Target, a response regulator from Planctomycetota: MAEPKLILIIDDDREIASTLQAVLQHAGYRVALAPNGMEGQRLIETLSPDLVITDMMMPRMGGFPVLEFIRTLAKKPRVIMITANEGGRHKAYAEMLGVDDYLRKPFPMEALVESVHRILAPLAEGEEPAPKKITRKKS

Starting nanobody (VHH): QWQLVESGGGLVQAGGSLRLSCTASGFTFSLYFMGWYRQTAGNEREWVAFIDSEGLAPYADSVKGRFTISRDNAKNTVYLQMNSLKPEDTAVYYCAAEDYNMEVLSWGQGTPVTVSS

Co-folded model of the target and the binder:
Amino acid sequence: MAEPKLILIIDDDREIASTLQAVLQHAGYRVALAPNGMEGQRLIETLSPDLVITDMMMPRMGGFPVLEFIRTLAKKPRVIMITANEGGRHKAYAEMLGVDDYLRKPFPMEALVESVHRILAPLAEGEEPAPKKITRKKS
Amino acid sequence: QWQLVESGGGLVQAGGSLRLSCTASGFTFSLYFMGWYRQTAGNEREWVAFIDSEGLAPYADSVKGRFTISRDNAKNTVYLQMNSLKPEDTAVYYCAAEDYNMEVLSWGQGTPVTVSS
Repeated sequence: MAEPKLILIIDDDREIASTLQAVLQHAGYRVALAPNGMEGQRLIETLSPDLVITDMMMPRMGGFPVLEFIRTLAKKPRVIMITANEGGRHKAYAEMLGVDDYLRKPFPMEALVESVHRILAPLAEGEEPAPKKITRKKS
Repeated sequence: QWQLVESGGGLVQAGGSLRLSCTASGFTFSLYFMGWYRQTAGNEREWVAFIDSEGLAPYADSVKGRFTISRDNAKNTVYLQMNSLKPEDTAVYYCAAEDYNMEVLSWGQGTPVTVSS
């Protein structure tokens, strides 16, 4: 049947990145890692991933420049952005840049896997995926 | 030296309109994001709108559909068109220059807007 979907994780926290990789590989996906936005951009070009999961705040090149780069591509990967903070303007901009989901840390790994499954699920012909509404989490 | 100079504030009745301008100097305007913020006495500055270097412009929920931000890179100017003004829009409005990580690098001096009932 079809090859497993490829997920690129862009996160400068190696423990978080390794944890996400293990969870998503167990869920049946191929996973590549990038430690920053510059390497992330390079791997988007060379690997053509189906989904990018990017941290918002990273040294030198954060997640927003990566999203801006993705917008220039003819064939765009799907995108989940993750962040420790919820800023109104940051969320509004991510939404306008076309992210498919926006997750605030901390989040349960089951929520991430569910979001990935929903975003990468096969679609009926002509149907667009239903983006998850971005909502604030309660403590 | 980076400078941002706001203008266009004033007194207007509810339901009215104002257009704010902010002229920038001392940096390459087209490379930066530009934002509008507002502040009432005793409160923190509140984000209103910004516009990225390519023209994409998100808005705060409280102004969406009523305010429009735009930029003219040839004039080093960012604008805020404010329509259907409400008394709650009364504030000092500040222009800001932001980098590509959405961090504010410079502020204007502010232009007061008063919306009367």

The site combines helical target residues, including F64, P65, E68, R89, H90, A92, Y93 and M96, with a loop running from M56 to G62. Numbering is sequential along each chain rather than by an antibody scheme. Mutations are always in the binder, and their contact partners are the target's. All structures and binding outcomes here are computed, and none is measured.

Variant 1 changes P to I at position 58, in CDR2, where proline rests against A92, Y93 and M96. It is predicted to bind more tightly than the start and becomes the incumbent, the design on which further mutations are made. Isoleucine keeps those partners and reaches R89. The pose shifts, bringing binder N101 and E103 against M57 while framework W47 leaves G88 and A92. A branched hydrocarbon may fit this helix face better than proline.

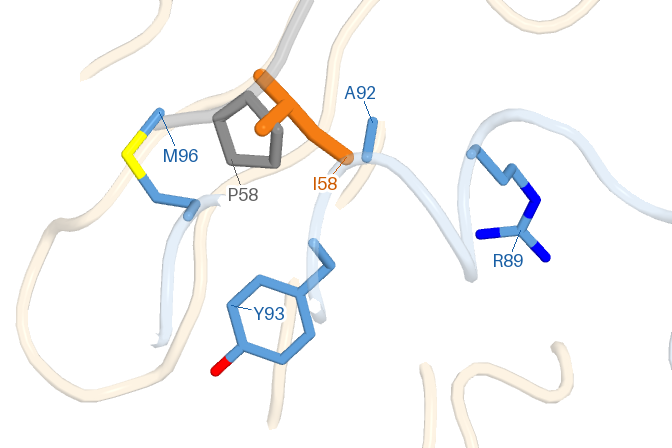
P to I at position 58, with the old side chain gray, the new one orange, and target R89, A92, Y93 and M96 blue. These views use one predicted model apiece and draw its polar contacts as dashes; a bond that most other predictions lack is treated as absent in the text.

Variant 2 changes V to I at position 104, a CDR3 residue with no lasting target contact. Predicted affinity is essentially unchanged, and the incumbent stays. Isoleucine only grazes R89, probably too lightly to matter.

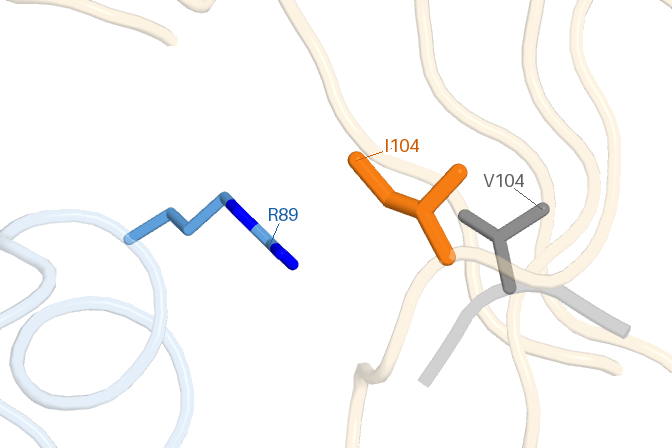
V to I at position 104, with target R89.

Variant 3 combines L to E at position 56, A to S at 57 and E to T at 98. L56 lies against M96, A57 brushes it, and E98 in CDR3 forms a salt bridge with R89. Predicted affinity decreases sharply. E56 still meets M96, but S57 and T98 have no stable partner, and binder F50 loses Y93. Both the missing salt bridge and a charge beside methionine could contribute.

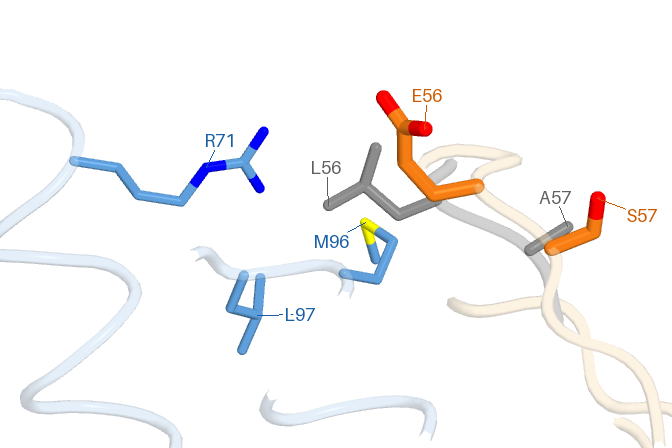
L to E at position 56 and A to S at 57, with target R71, M96 and L97.

Variant 4 changes F to V at position 50, D to Y at 52 and I to V at 58. All three CDR2 residues touch Y93, D52 with a hydrogen bond. The variant is predicted to bind far more weakly. No reliable pose emerges, so contacts cannot explain the loss.

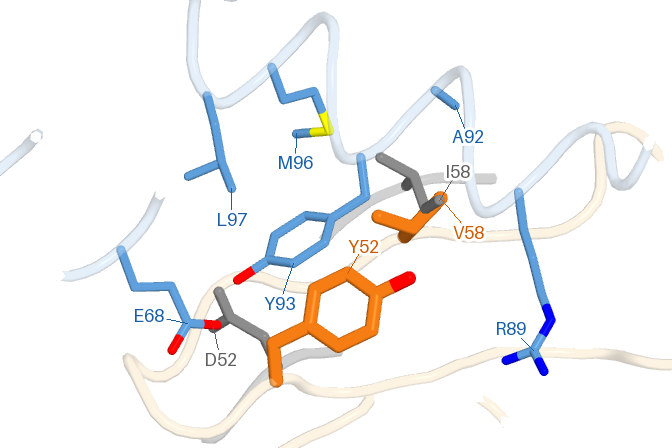
I to V at position 58 and D to Y at 52, with target E68, A92, Y93 and M96.

Variant 5 changes Y to T at position 100 and M to V at 102, both in CDR3. Y100 touches G62 and P65 and hydrogen-bonds to the R60 backbone, while M102 sits among F64, R89, H90 and Y93. Predicted affinity increases, and both mutations carry forward. V102 keeps the same neighbours and the backbone hydrogen bonds to R89 and H90, whereas T100 only skims F64 and P65. Binder Y37 and E98 gain packing against R89. Smaller side chains may let the loop settle better, though neither mutation is tested alone.

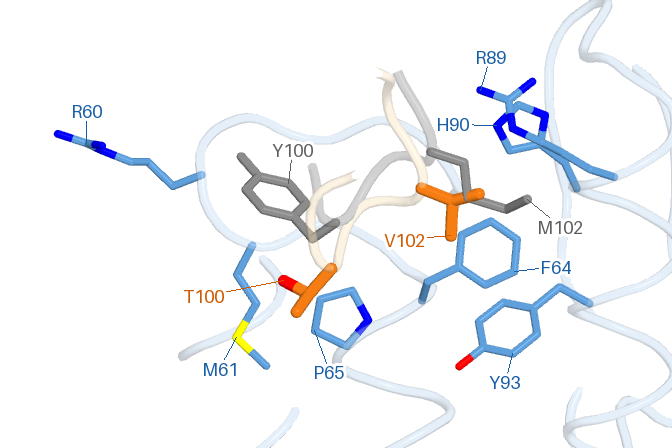
M to V at position 102 and Y to T at 100, with target F64, P65, R89, H90 and Y93.

Variant 6 changes V to T at position 102, within that cluster of F64, R89, H90 and Y93. It is predicted to bind more weakly. Threonine hydrogen-bonds to H90 but loses close packing with R89 and H90. Since the two side chains are nearly the same shape, the likely cost is a hydroxyl in largely aromatic surroundings.

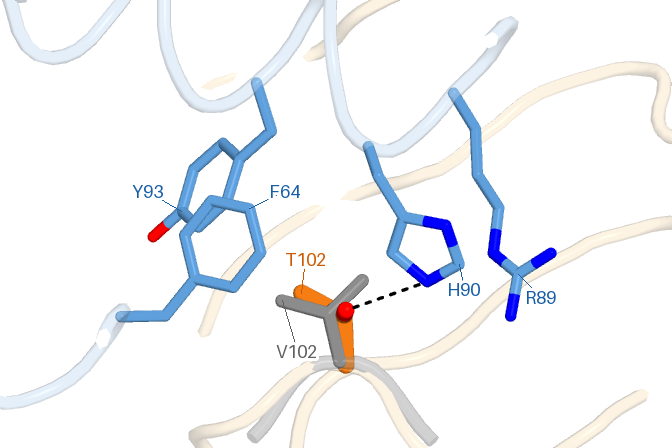
V to T at position 102, with target F64, R89, H90 and Y93.

Variant 7 pairs D to L at position 52 with A to K at 57. D52 hydrogen-bonds to Y93 while lying near the similarly charged E68, and A57 lightly touches M96. Predicted affinity decreases greatly, and the pose is uncertain. Leucine removes the like charge but cannot make the hydrogen bond, which may matter more, although lysine could also be responsible.

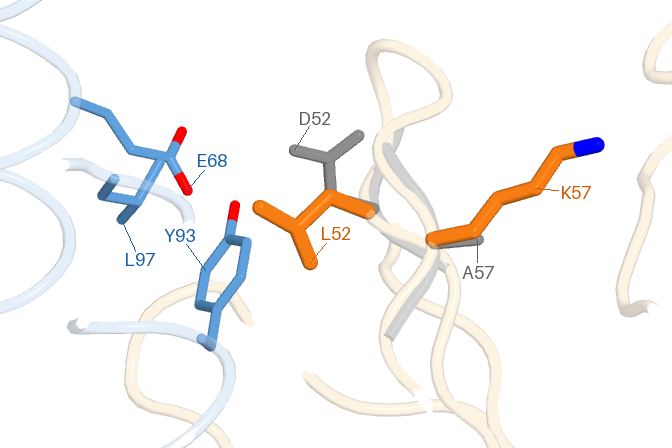
D to L at position 52 and A to K at 57, laid onto the incumbent's pose, with target E68, Y93 and L97.

Variant 8 changes T to L at position 100, N to L at 101 and E to R at 103. T100 skims F64 and P65, N101 hydrogen-bonds to the backbone of R60 and G62, and E103 leans on M57. Much weaker binding is predicted. L100 and R103 keep their predecessors' contacts, while L101 trades its hydrogen bonds for contact with P65. Leaving the target loop without this polar partner is one plausible cost.

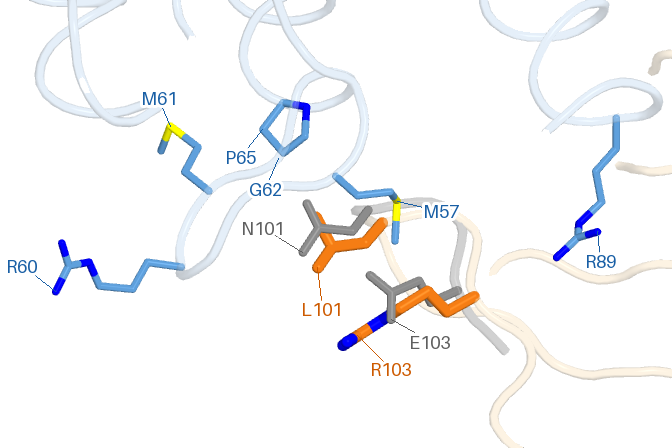
N to L at position 101 and E to R at 103, with target M57, R60, G62 and P65.

Variant 9 changes only N to E at position 101, the partner of the R60 and G62 backbone. Predicted affinity holds about level, so the incumbent keeps asparagine. Glutamate retains the G62 bond and touches P65, and binder F33 meets E68. These gains may offset the lost R60 bond.

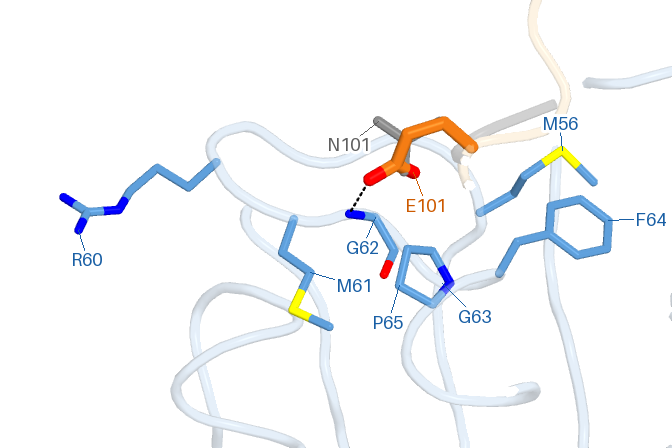
N to E at position 101, with target R60, G62 and P65.

Variant 10 combines F to W at position 33, in CDR1, with N to R at 101. F33 lies against Y93, and N101 bonds to the target loop. The pair is predicted to bind much more weakly. With no dependable pose, crowding by the larger side chains is only a guess.

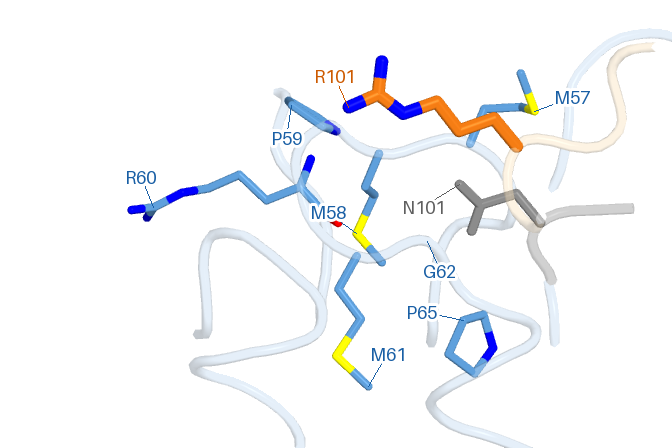
N to R at position 101, with target M57, R60, G62 and P65.

Variant 11 changes D to N at position 52, V to F at 102 and V to P at 104. D52 bonds to Y93, V102 occupies the aromatic cluster, and V104 grazes R89. Predicted affinity decreases steeply. N52 keeps its bond, and F102 keeps its neighbours but loses the backbone bond to H90. P104 has no consistent contact, and binder N101 loses its R60 bond. A bulky ring or a rigid proline may distort CDR3.

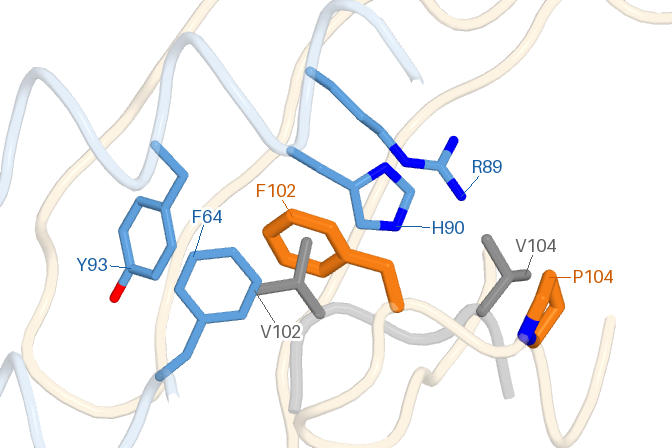
V to F at position 102 and V to P at 104, with target F64, R89, H90 and Y93.

Variant 12 changes F to Y at position 33, I to V at 58 and V to M at 102. All three touch Y93, with I58 also spanning R89, A92 and M96, and V102 meeting F64, R89 and H90. It is predicted to bind more tightly and becomes the incumbent. Y33 keeps Y93 and adds a hydrogen bond to E68, and binder T100 now bonds to the G62 backbone. V58 gives up R89, and M102 refills the cluster without the H90 backbone bond. The tyrosine hydroxyl is an appealing explanation, but its effect is not isolated.

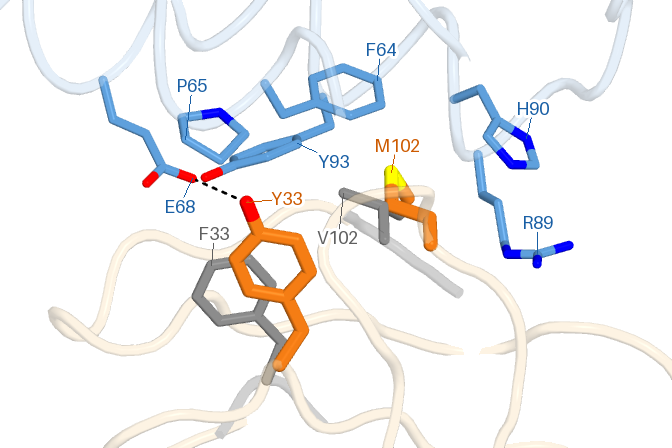
V to M at position 102 and F to Y at 33, with target F64, E68, R89, H90 and Y93.

Variant 13 changes V to I at position 58, T to I at 100 and M to L at 102. V58 covers A92, Y93 and M96, T100 bonds to G62 beside P65, and M102 fills the cluster. A large decrease in predicted affinity follows. I58 regains R89 and L102 keeps methionine's partners, but I100 loses the G62 bond. That loss, or the branched shape of leucine, may contribute.

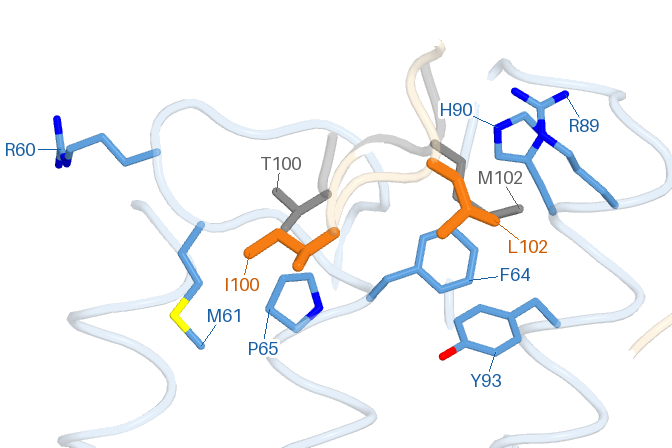
M to L at position 102 and T to I at 100, with target F64, P65, R89, H90 and Y93.

Variant 14 changes Y to W at position 33, where tyrosine contacts both E68 and Y93. It is predicted to bind far more weakly. Tryptophan touches F64 and Y93 but loses the E68 hydrogen bond, and binder T100 loses its bond to G62. The larger ring probably disturbs both polar contacts.

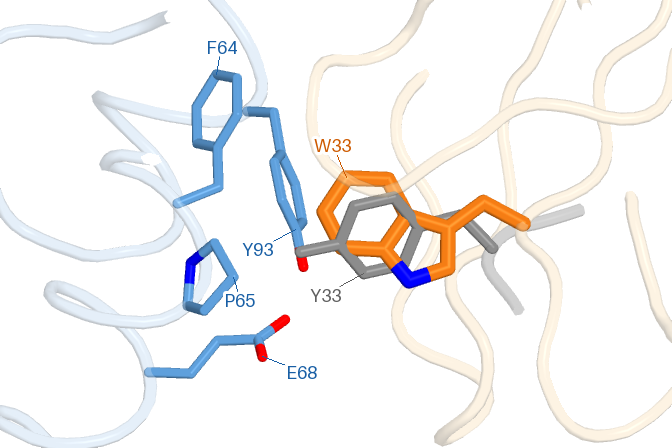
Y to W at position 33, with target F64, P65, E68 and Y93.

Variant 15 changes D to M at position 52, T to R at 100 and M to Q at 102. D52 and T100 bond to Y93 and G62 respectively, and M102 sits in the cluster. Predicted affinity decreases greatly, and no trustworthy pose shows why. A polar side chain at 102 may again be part of the cost.

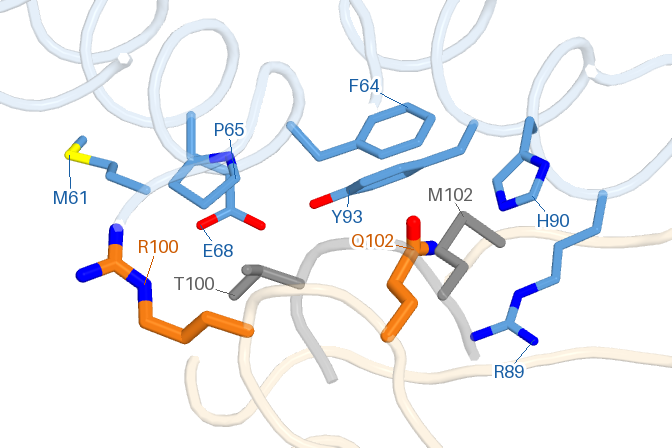
M to Q at position 102 and T to R at 100, with target F64, P65, R89, H90 and Y93.

The best design overall is variant 12: QWQLVESGGGLVQAGGSLRLSCTASGFTFSLYYMGWYRQTAGNEREWVAFIDSEGLAVYADSVKGRFTISRDNAKNTVYLQMNSLKPEDTAVYYCAAEDTNMEVLSWGQGTPVTVSS

It differs from the start by F to Y at position 33, P to V at 58 and Y to T at 100. It is predicted to bind far more tightly than the start, with a confidently modelled interface.

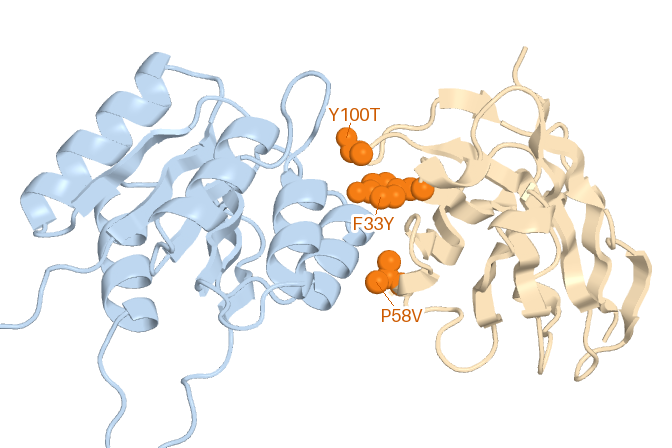
The final complex, with the target pale blue, the binder pale orange, and side chains that differ from the start as orange spheres.

The predictions favor a binder that surrounds target Y93 using positions 33, 50, 52, 58 and 102. That means tyrosine at 33 to reach E68, phenylalanine retained at 50, a hydrogen-bonding aspartate at 52, valine or isoleucine at 58, and nonpolar methionine or valine at 102. Around this core, binder L56 covers M96, and framework Y37 and W47 meet R89. Facing the target loop, they favor a small, polar threonine at 100 and asparagine or glutamate at 101. The clearest things to avoid are tryptophan at 33 and threonine at 102. Large hydrophobic residues at 52, leucine, isoleucine or arginine at 100, and phenylalanine, leucine or glutamine at 102 also accompany much weaker predicted binding, but they appear only alongside other mutations.